A cysteine in a surface loop, followed by glycine and phenylalanine at the start of a helix, marks this site on the glutaredoxin domain of zebrafish mitochondrial glutaredoxin-related protein 5. The binder is an antibody Fv. Every structure and binding effect here is computed, and none is measured.

The target sequence is: QKNLEEMVKKDKVVVFMKGTPAQPMCGFSNAVVQILRMHGVDNYASYNVLDDQDVRQGIKTFSNWPTIPQVFFNGEFVGGCDILLQMHQSGDLVEELQKLGIRS

The starting design is: VH: EVQLVESGAEVKKPGSSVKVSCKASGDVFDAYYVSWVRQAPGQGLEWMGGIFPLLDIINYAQKFQGRVTITADESTSTAYMELSSLRSEDTAVYYCAREDILAALTLKNLDEIEVWGQGTTVTVSS VL: QSALTQPASVSGSLGQSVTISCTGSSSDLGDLILVSWYQQHPGKAPNLMIYDTNRISGVSNRFSGSKSGNTASLTISGLQAEDEADYYCSSEIYNFVFVFGGGTKLTVL

A model of the two together, with the target as the first chain:
């Protein structure tokens, strides 16, 4: 729990995913990467849960969310792929990224 | 409920191209993925490629790379598949299938995850 | 040649159970890969039965899907005449890329 608290605060945007942003290993992790890219967010911390079973299980308990990927803004859980898709469709994601000071 | 209606059957000469349309009727959703799957007579299903318009994702099966072009017109809720340099082996029924990405992600409303068109028969003969 | 291997045919008697296998490499059917099962009757479009391991609404509870290692399995219990059809497994490999198995013809005796 304490280690995960530091991990989710590592960057303004932190993503726990299957694979890496350069090589996502599932479609939903890839969708998150693509959404962020479309908003100009190309540089963020990511953790490949396939490399660490303790992180994979721990982040689900930490966020109280049963699936991967998981996205955090300023250490606060935002959601998985479904929530980011909804925010992208509604335009709310632009506002959330502006609050982080990342971009327009 | 969403339904997919494909364009009508076509008879083509070798070397030509065919463009099949797949129009969705019902509610228009941005978060969908359309696949094109073909089936030659007496043969199995063969995925050709697909498109996720919201995220600008377009993928082609390696076998069809260079001959297939998949596009979507979101204003008319219509996806298209164009196959060029046709050969007799391309004689098949061409299906479109639409996946509701949000339904798939939430695992709610599982009966609405995927809808198939009726199929378009394309015959390639001299 | 299909990246997913299915037996060409299986058969079973009315009321019995059959299992149709689907095997592939770890990149095509490993732990990370979403596998679905389709039923196709002659002259009809395929019908999605199992999405990952979840049965689609309206599909009989006689159908179940499972996955272990690099093998996915569709089990049909209490075989009925209407179950006679072709069955396909399909994998979604990363980035919304899909592949189908070669298909299995189920004959109900």
């Amino acid at each position: 729990q304490k280690n995960l608290e530091e991990m989710v605060k590592k960057d303004k945007v932190v993503v726990f995913m299957k694979g890496t942003p350069a090589q996502p290993m599932c479609g939903f992790s890839n969708a998150v990467v693509q959404i962020l890219r479309m908003h100009g967010v190309d540089n963020y911390a990511s953790y490949n849960v396939l490399d660490d079973q303790d992180v994979r299980q721990g982040i689900k308990t930490f966020s109280n969310w049963p699936t991967i990927p998981q996205v955090f803004f300023n250490g606060e859980f935002v959601g998985g792929c479904d929530i980011l898709l909804q925010m992208h469709q509604s335009g709310d994601l632009v506002e959330e990224l502006q609050k982080l000071g990342i971009r327009s | 409920e969403v339904q997919l209606v494909e364009s009508g059957a076509e008879v083509k000469k070798p070397g030509s191209s065919v463009k099949v349309s797949c129009k969705a009727s019902g509610d228009v959703f941005d978060a969908y993925y359309v696949s094109w799957v073909r089936q030659a007579p007496g043969q199995g299903l063969e995925w050709m490629g697909g498109i996720f318009p919201l995220l600008d994702i377009i993928n082609y099966a390696q076998k069809f790379q260079g001959r297939v072009t998949i596009t979507a017109d979101e204003s008319t809720s219509t996806a298209y598949m164009e196959l060029s340099s046709l050969r007799s082996e391309d004689t098949a029924v061409y299906y479109c299938a639409r996946e509701d990405i949000l339904a798939a992600l939430t695992l709610k409303n599982l009966d609405e995850i995927e809808v198939w068109g009726q199929g378009t028969t394309v015959t390639v003969s001299s | 040649q299909s990246a997913l291997t299915q037996p060409a045919s299986v058969s079973g008697s009315l009321g019995q159970s059959v299992t149709i296998s689907c095997t592939g490499s770890s990149s095509d059917l490993g732990d990370l890969i979403l596998v679905s099962w389709y039923q196709q009757h002659p002259g009809k479009a395929p019908n999605l039965m199992i999405y990952d391991t979840n049965r689609i609404s309206g599909v009989s509870n006689r159908f179940s899907g499972s996955k272990s290692g690099n093998t996915a399995s569709l089990t049909i219990s209490g075989l009925q005449a209407e179950d006679e059809a072709d069955y396909y497994c399909s994998s979604e490999i990363y980035n919304f890329v899909f592949v189908f198995g070669g298909g299995t013809k189920l004959t109900v005796l």

Binder residues carry H: or L: for the heavy or light chain, numbered sequentially along each, and target residues have no prefix. Initially the heavy chain rests leucines against the helical residues I35, D82 and L85, while the light chain covers the stretch from M25 to A31. Each new design is made from the best design so far.

The first design combines H:D30→S, L:L32→N and L:N95→Y. The aspartate lies against Q89, the leucine against M25 and L50, and the asparagine hydrogen-bonds to N30. Together the substitutions are predicted to weaken binding. No reliable pose emerges, so the loss cannot be traced to any one contact.

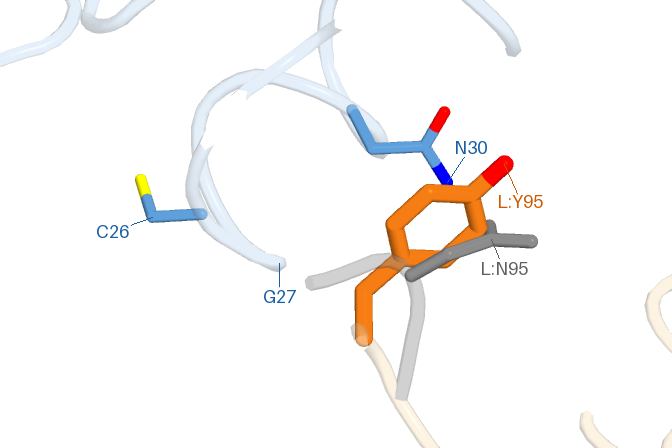
L:N95→Y near C26, G27 and N30, with the old side chain gray, the new one orange and target residues blue. Here and below, any dashes link polar atoms that lie close in one sampled model; only those that persist from model to model count as bonds in the text.

H:I57→N replaces a CDR-H2 isoleucine that grazes N30 and Q34. This is predicted to impair binding, and the complex cannot be placed with confidence. A nonpolar side chain here may support the interface more than its faint contacts suggest.

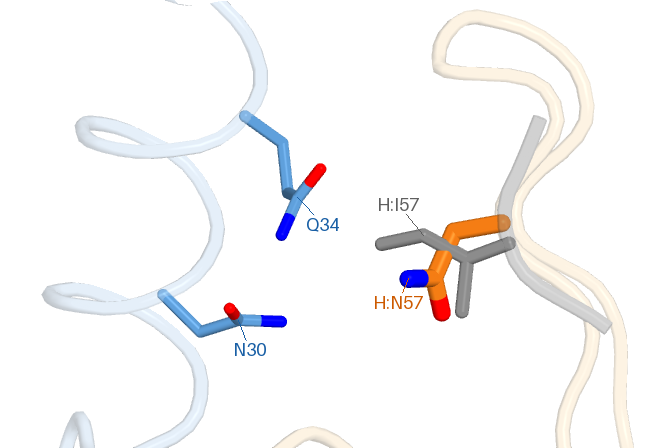
H:I57→N beside N30 and Q34.

L:I33→E puts a charge in CDR-L1, where the isoleucine has no lasting target contact. The substitution is predicted to improve binding and is carried forward. The glutamate also lacks a steady partner, but nearby L:D31 gains a salt bridge to R56. L:N95 moves its hydrogen bond from N30 to the P24 backbone, and L:Y94 draws away from M25. A more acidic loop plausibly suits this basic patch.

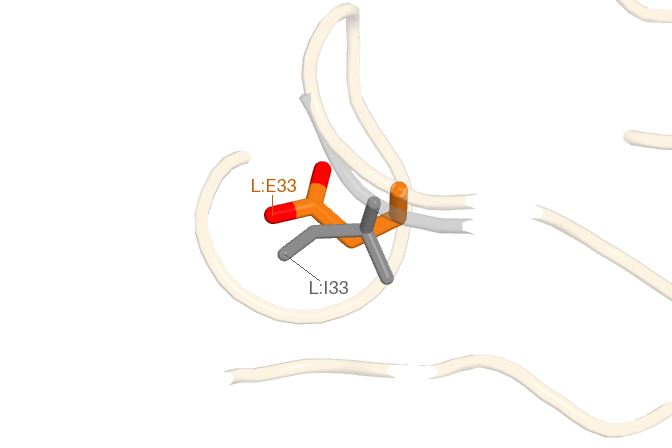
L:I33→E, with no target residue near enough to draw.

The next design makes H:L54→T, L:Y51→L and L:Y94→F. The leucine rests on H88 and Q89, while framework residue L:Y51 brushes F28 and L:Y94 brushes P24. Predicted to strengthen binding, this becomes the best design so far. L:F94 settles against M25, H:T54 only skims M38, and L:L51 has no stable contact. H:A31 meets L85 and L:N95 bonds to N30 and the M25 backbone, although L:L32 leaves M25 and L50. Phenylalanine is a natural partner for methionine, but its contribution is not isolated.

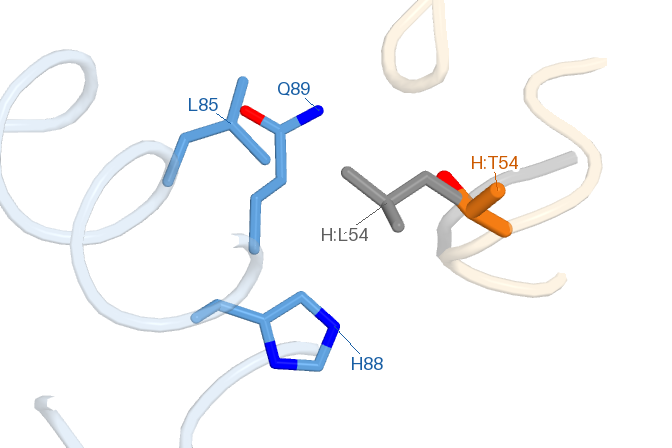
H:L54→T near L85, H88 and Q89.

H:F29→S and L:L51→Y alter residues without steady target contacts, and L:F96→W enlarges a ring lying on G27 and F28. The combination is predicted to impair binding. The tryptophan also reaches A31, while the serine and tyrosine graze Q89 and F28 respectively. L:N95 loses its bonds to M25 and N30, and H:L102 leaves L85, which may outweigh the contacts that L:L32 regains.

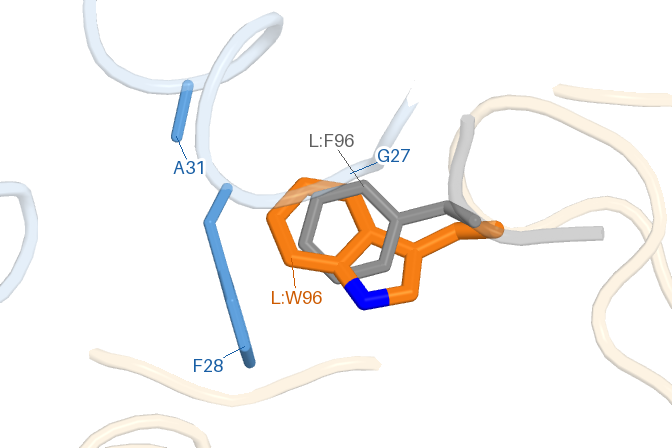
L:F96→W with G27, F28 and A31.

L:F96→W is then made alone, at the same CDR-L3 contact with G27 and F28. It is predicted to weaken binding. The indole adds A31, but H:A31 and H:F52 lose L85, and H:I57 loses Q34. In these surroundings, the larger ring seems to disturb the seating of the heavy chain.

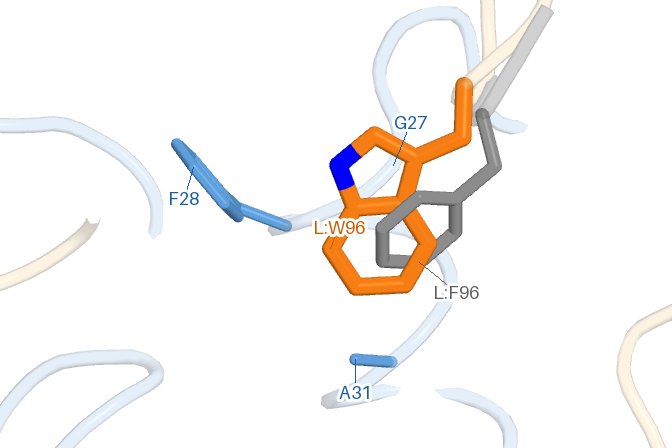
The single substitution L:F96→W beside G27, F28 and A31.

H:T106→Y, L:E92→T and L:F96→T change a contact with D82, a hydrogen bond to the G27 backbone, and the ring over G27 and F28. This design is predicted to weaken binding greatly. The pose shifts, and although H:Y106 hydrogen-bonds to D82, L:T92 holds nothing steadily and L:T96 scarcely reaches C26. H:A31, H:F52 and H:L102 all leave L85. Shortening both light-chain residues may remove an anchor, though the bulky tyrosine could also be responsible.

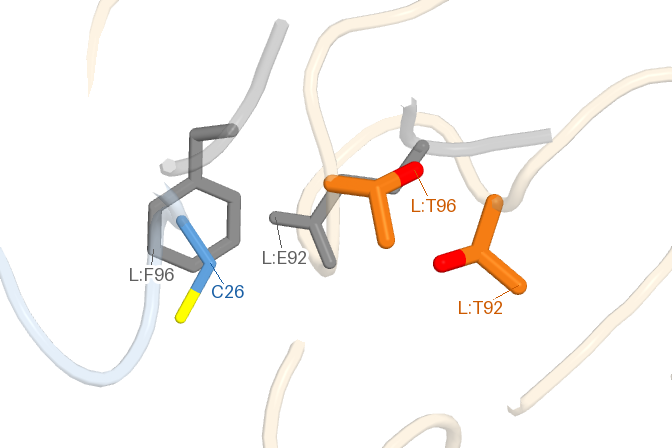
L:F96→T and L:E92→T near C26, with the old binder overlaid on the new pose.

L:L34→K replaces a CDR-L1 leucine at the fringe of F28. Predicted binding is essentially unchanged, and the leucine stays. The lysine lies against F28, but L:F96 loses that ring and H:F52 and H:L102 lose L85, so gains and losses may cancel.

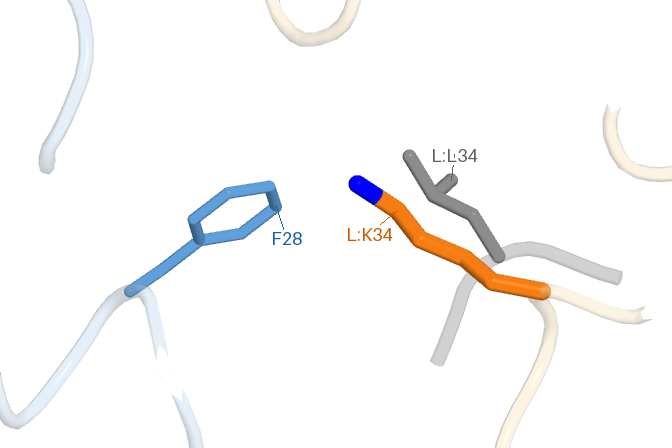
L:L34→K next to F28.

H:I57→G removes a side chain that by now rests on N30 and Q34. The substitution is predicted to impair binding severely, and no dependable pose remains. With the asparagine result, this suggests that the position needs nonpolar bulk. Glycine may also loosen the loop.

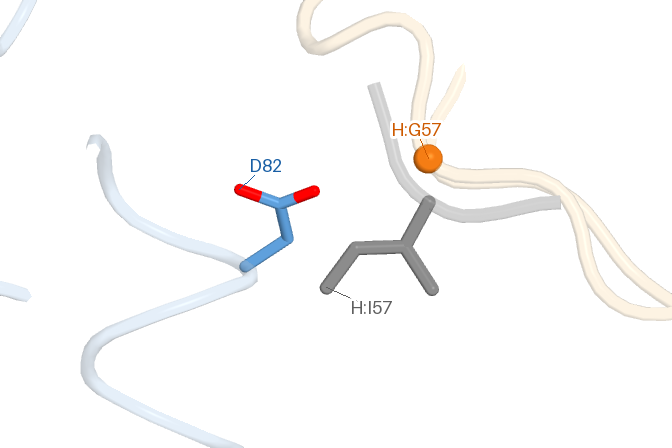
H:I57→G with D82 drawn and the old binder overlaid on the new pose.

Another design joins L:L34→F, L:F94→Y and L:V97→F. The leucine skims F28, the phenylalanine contacts M25, and the valine has no steady partner. Binding is predicted to stay about level, and none is kept. L:F34 engages F28, L:Y94 retains M25, and L:F97 finds no lasting contact. As with lysine at L:34, L:F96 loses F28, hinting that the two positions compete for one surface.

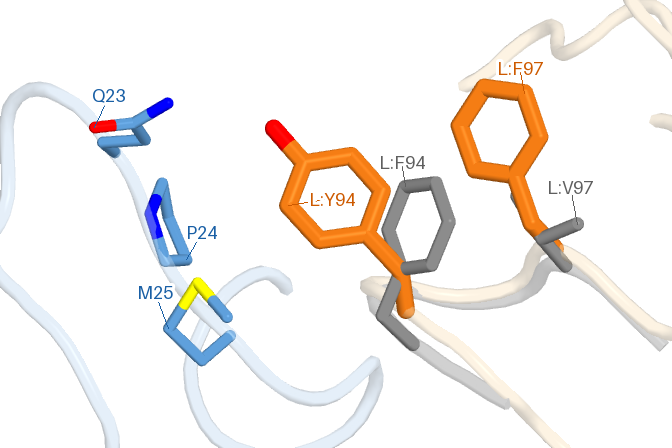
L:F94→Y and L:V97→F near Q23, P24 and M25.

H:T54→L, L:F94→S and L:F96→W replace a threonine grazing M38, the ring on M25, and the ring on G27 and F28. The set is predicted to weaken binding. H:L54 recovers H88 and Q89, and L:W96 hydrogen-bonds to the G27 backbone. However, the serine loses M25, and L:N95 loses its bonds to M25 and N30. Uncovering the methionine is one plausible cost.

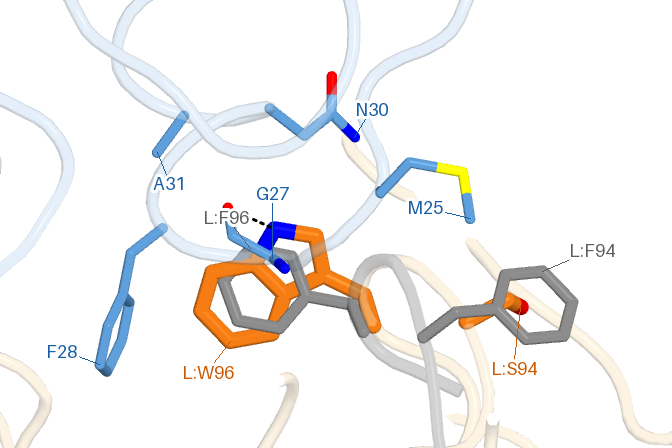
L:F96→W and L:F94→S among M25, G27, F28, N30 and A31.

H:D30→S and H:D56→G next accompany L:F96→W. H:D30 brushes Q89, H:D56 lies against M38, and L:F96 covers G27 and F28. Little change in binding is predicted, so the best design so far stands. The serine hydrogen-bonds to Q89, the glycine gives up M38, the tryptophan adds A31, and L:L32 regains M25. The accompanying substitutions apparently offset the cost of tryptophan alone.

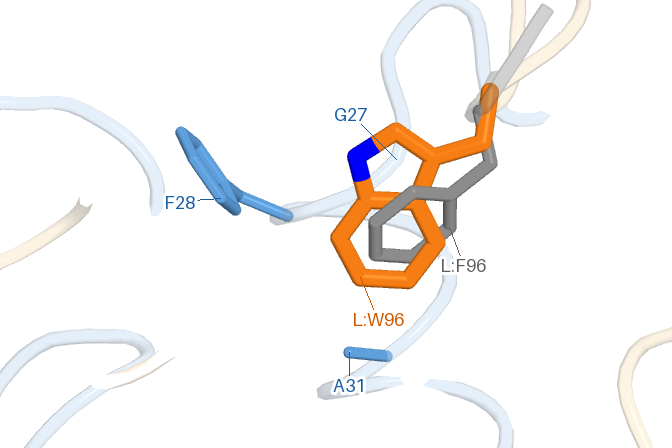
L:F96→W against G27, F28 and A31.

By itself, H:D30→S changes only the CDR-H1 aspartate at the edge of Q89. It is predicted to leave binding much the same and is not retained. The hydrogen bond to Q89 forms again, perhaps balanced by H:I57 leaving Q34 and L:N95 losing its backbone bond to M25.

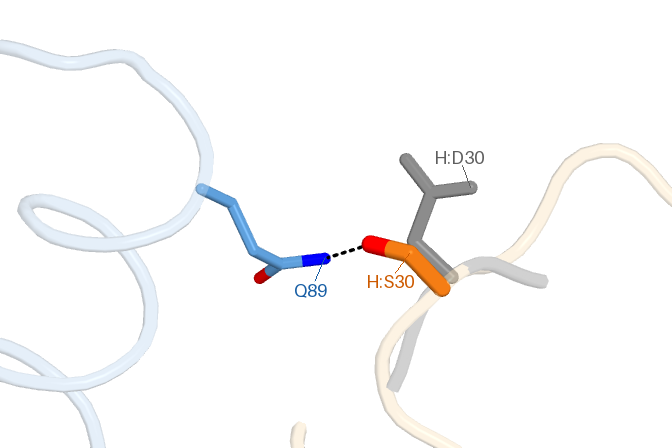
H:D30→S beside Q89.

L:F96→T exchanges the ring on G27 and F28 for a small polar side chain. The exchange is predicted to impair binding. Threonine touches C26 and G27 but not F28, and neighboring L:N95 loses N30. An aromatic residue probably spans this surface better.

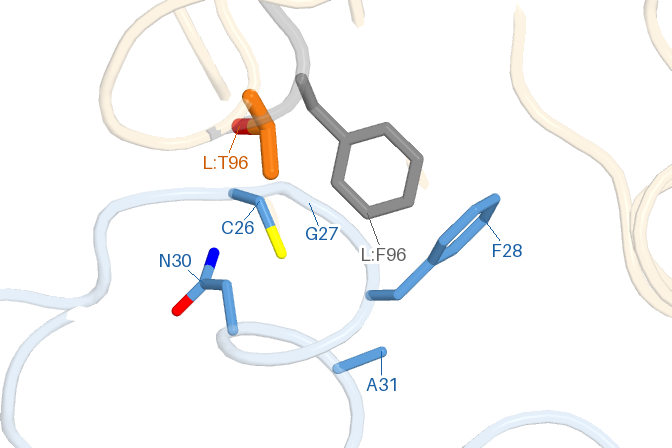
L:F96→T with C26, G27, F28, N30 and A31.

H:V28→T, H:A31→V and L:F96→W alter a valine without steady contacts, an alanine on L85, and the ring on G27 and F28. The predicted effect on binding is neutral, and the design is set aside. H:T28 remains unengaged, H:V31 reaches both L85 and Q89, and L:W96 bonds to the G27 backbone. These additions may compensate for accommodating the indole.

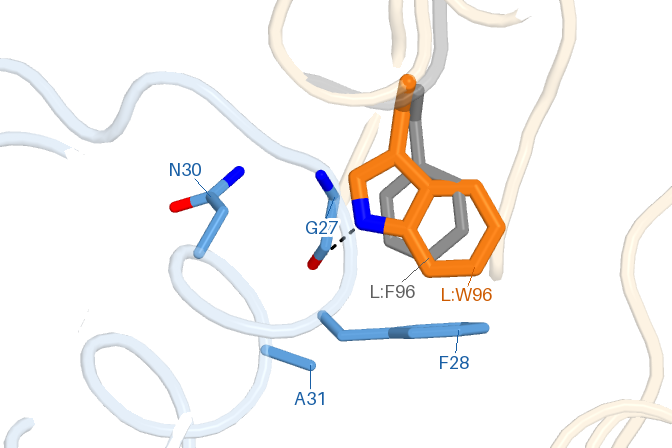
L:F96→W near G27, F28, N30 and A31.

H:T54→L and L:F96→W now come with H:E99→L in CDR-H3. The threonine skims M38, the phenylalanine covers G27 and F28, and the glutamate has no lasting target contact. This combination is predicted to strengthen binding, and all three are carried forward. H:L54 meets H88 and Q89, while L:W96 bonds to the G27 backbone and lies over G27, F28 and N30. L:N95 loses its bond to N30. Unlike the earlier design with L:F94→S, this one keeps L:F94 and removes the charge at H:99, and either difference could matter. H:L99 holds no target residue, so contacts do not explain its role.

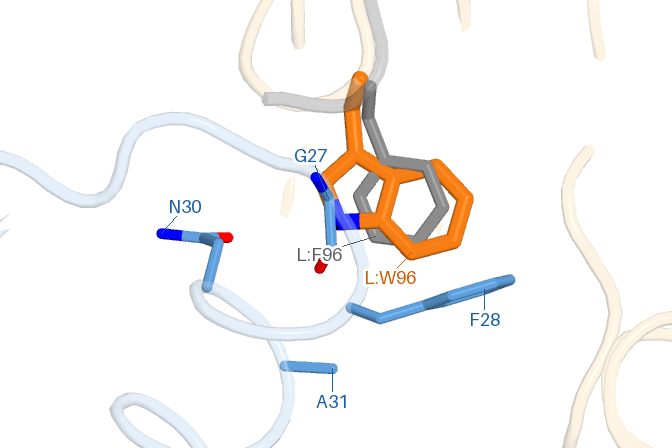
L:F96→W alongside G27, F28, N30 and A31.

H:V34→I enlarges a CDR-H1 residue with no steady target contact. This is predicted to weaken binding. The isoleucine is equally unengaged, yet H:A31 and H:F52 lose L85 and H:L54 loses H88, despite gains elsewhere at F28, N30 and M38. The extra volume may displace the loops from within.

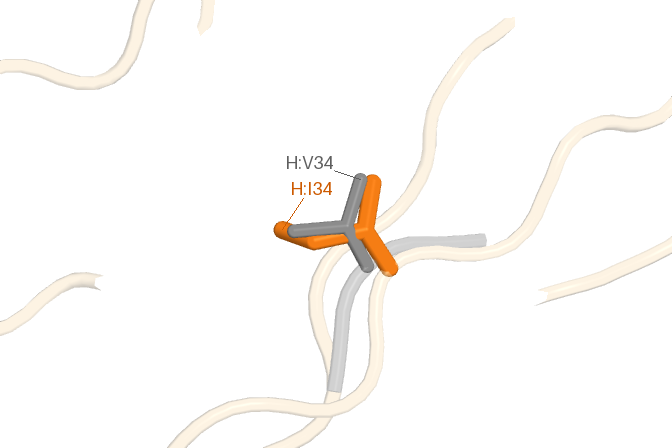
H:V34→I, with no target residue close enough to show.

H:L102→Y replaces the CDR-H3 leucine resting on D82, L85 and Q86. The tyrosine is predicted to improve binding and is kept. It lies along L85, Q86 and Q89, and hydrogen-bonds to Q89 and the backbone of L85 and Q86. A ring with a polar tip seems well matched to this partly polar helix, even though H:A31 loses L85 and H:L54 loses H88.

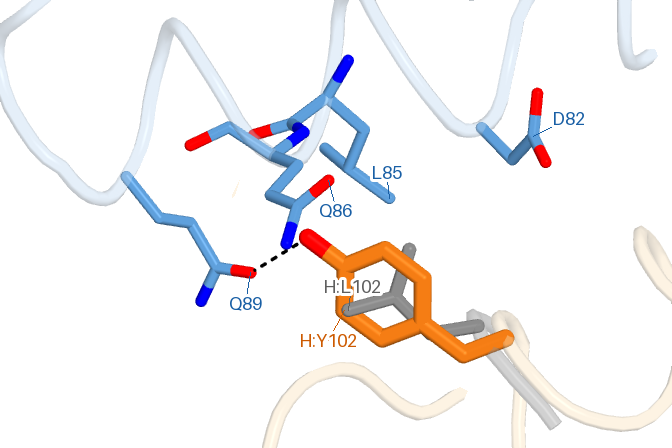
H:L102→Y with D82, L85, Q86 and Q89.

H:D30→S is made in this new setting, where the aspartate has a backbone hydrogen bond to Q89. No appreciable change in binding is predicted, and the aspartate stays. Serine keeps the bond, as expected of a main-chain interaction. L:E33 loses the salt bridges it has by now formed with K18 and R56, possibly offset by L:D31 bonding to K18 and H:L54 regaining H88.

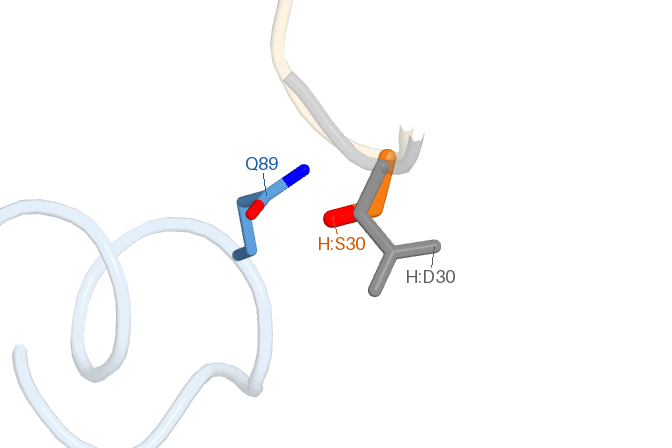
H:D30→S next to Q89.

The best design overall carries H:E99→L, H:L102→Y, L:I33→E, L:Y51→L, L:Y94→F and L:F96→W, with H:54 back at its original leucine. Its modelled interface is confident, and the substitutions together are predicted to strengthen binding greatly over the start.

Its sequence is: VH: EVQLVESGAEVKKPGSSVKVSCKASGDVFDAYYVSWVRQAPGQGLEWMGGIFPLLDIINYAQKFQGRVTITADESTSTAYMELSSLRSEDTAVYYCARLDIYAALTLKNLDEIEVWGQGTTVTVSS VL: QSALTQPASVSGSLGQSVTISCTGSSSDLGDLELVSWYQQHPGKAPNLMILDTNRISGVSNRFSGSKSGNTASLTISGLQAEDEADYYCSSEIFNWVFVFGGGTKLTVL

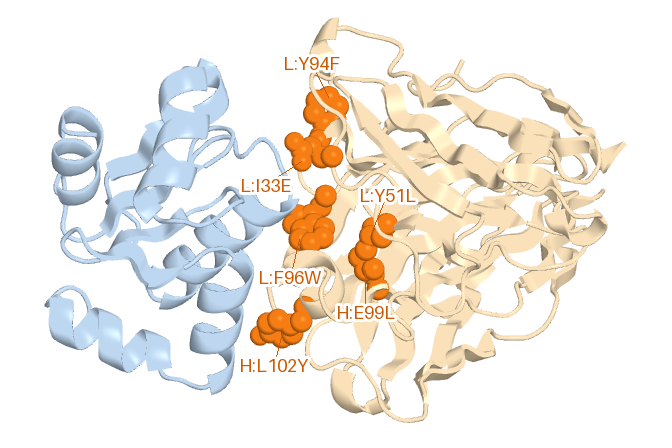
The whole final complex, with the target pale blue, the binder pale orange and side chains that differ from the start as orange spheres.

Against this target, the predictions favor nonpolar cover for the helices, edged with hydrogen bonds. Tyrosine at H:102 supplies both along L85, Q86 and Q89. H:F52 and H:L55 share L85, H:L105 spans F28, C81 and D82, and isoleucine at H:57 covers Q34. On the light chain they favor an acidic residue at L:33, facing K18 and R56, and an aromatic ring at L:96 over G27 and F28, beside the hydrogen bond from L:E92 to the G27 backbone. Tryptophan at L:96 is favored only in combination with other substitutions, and the evidence for a ring at L:94 also comes only from combinations.

The predictions discourage asparagine or glycine at H:57, threonine at L:96 and extra bulk at H:34. They offer little reward for an added contact from H:30 or L:34, and favor keeping the heavy chain on L85 while the light chain holds G27 and F28.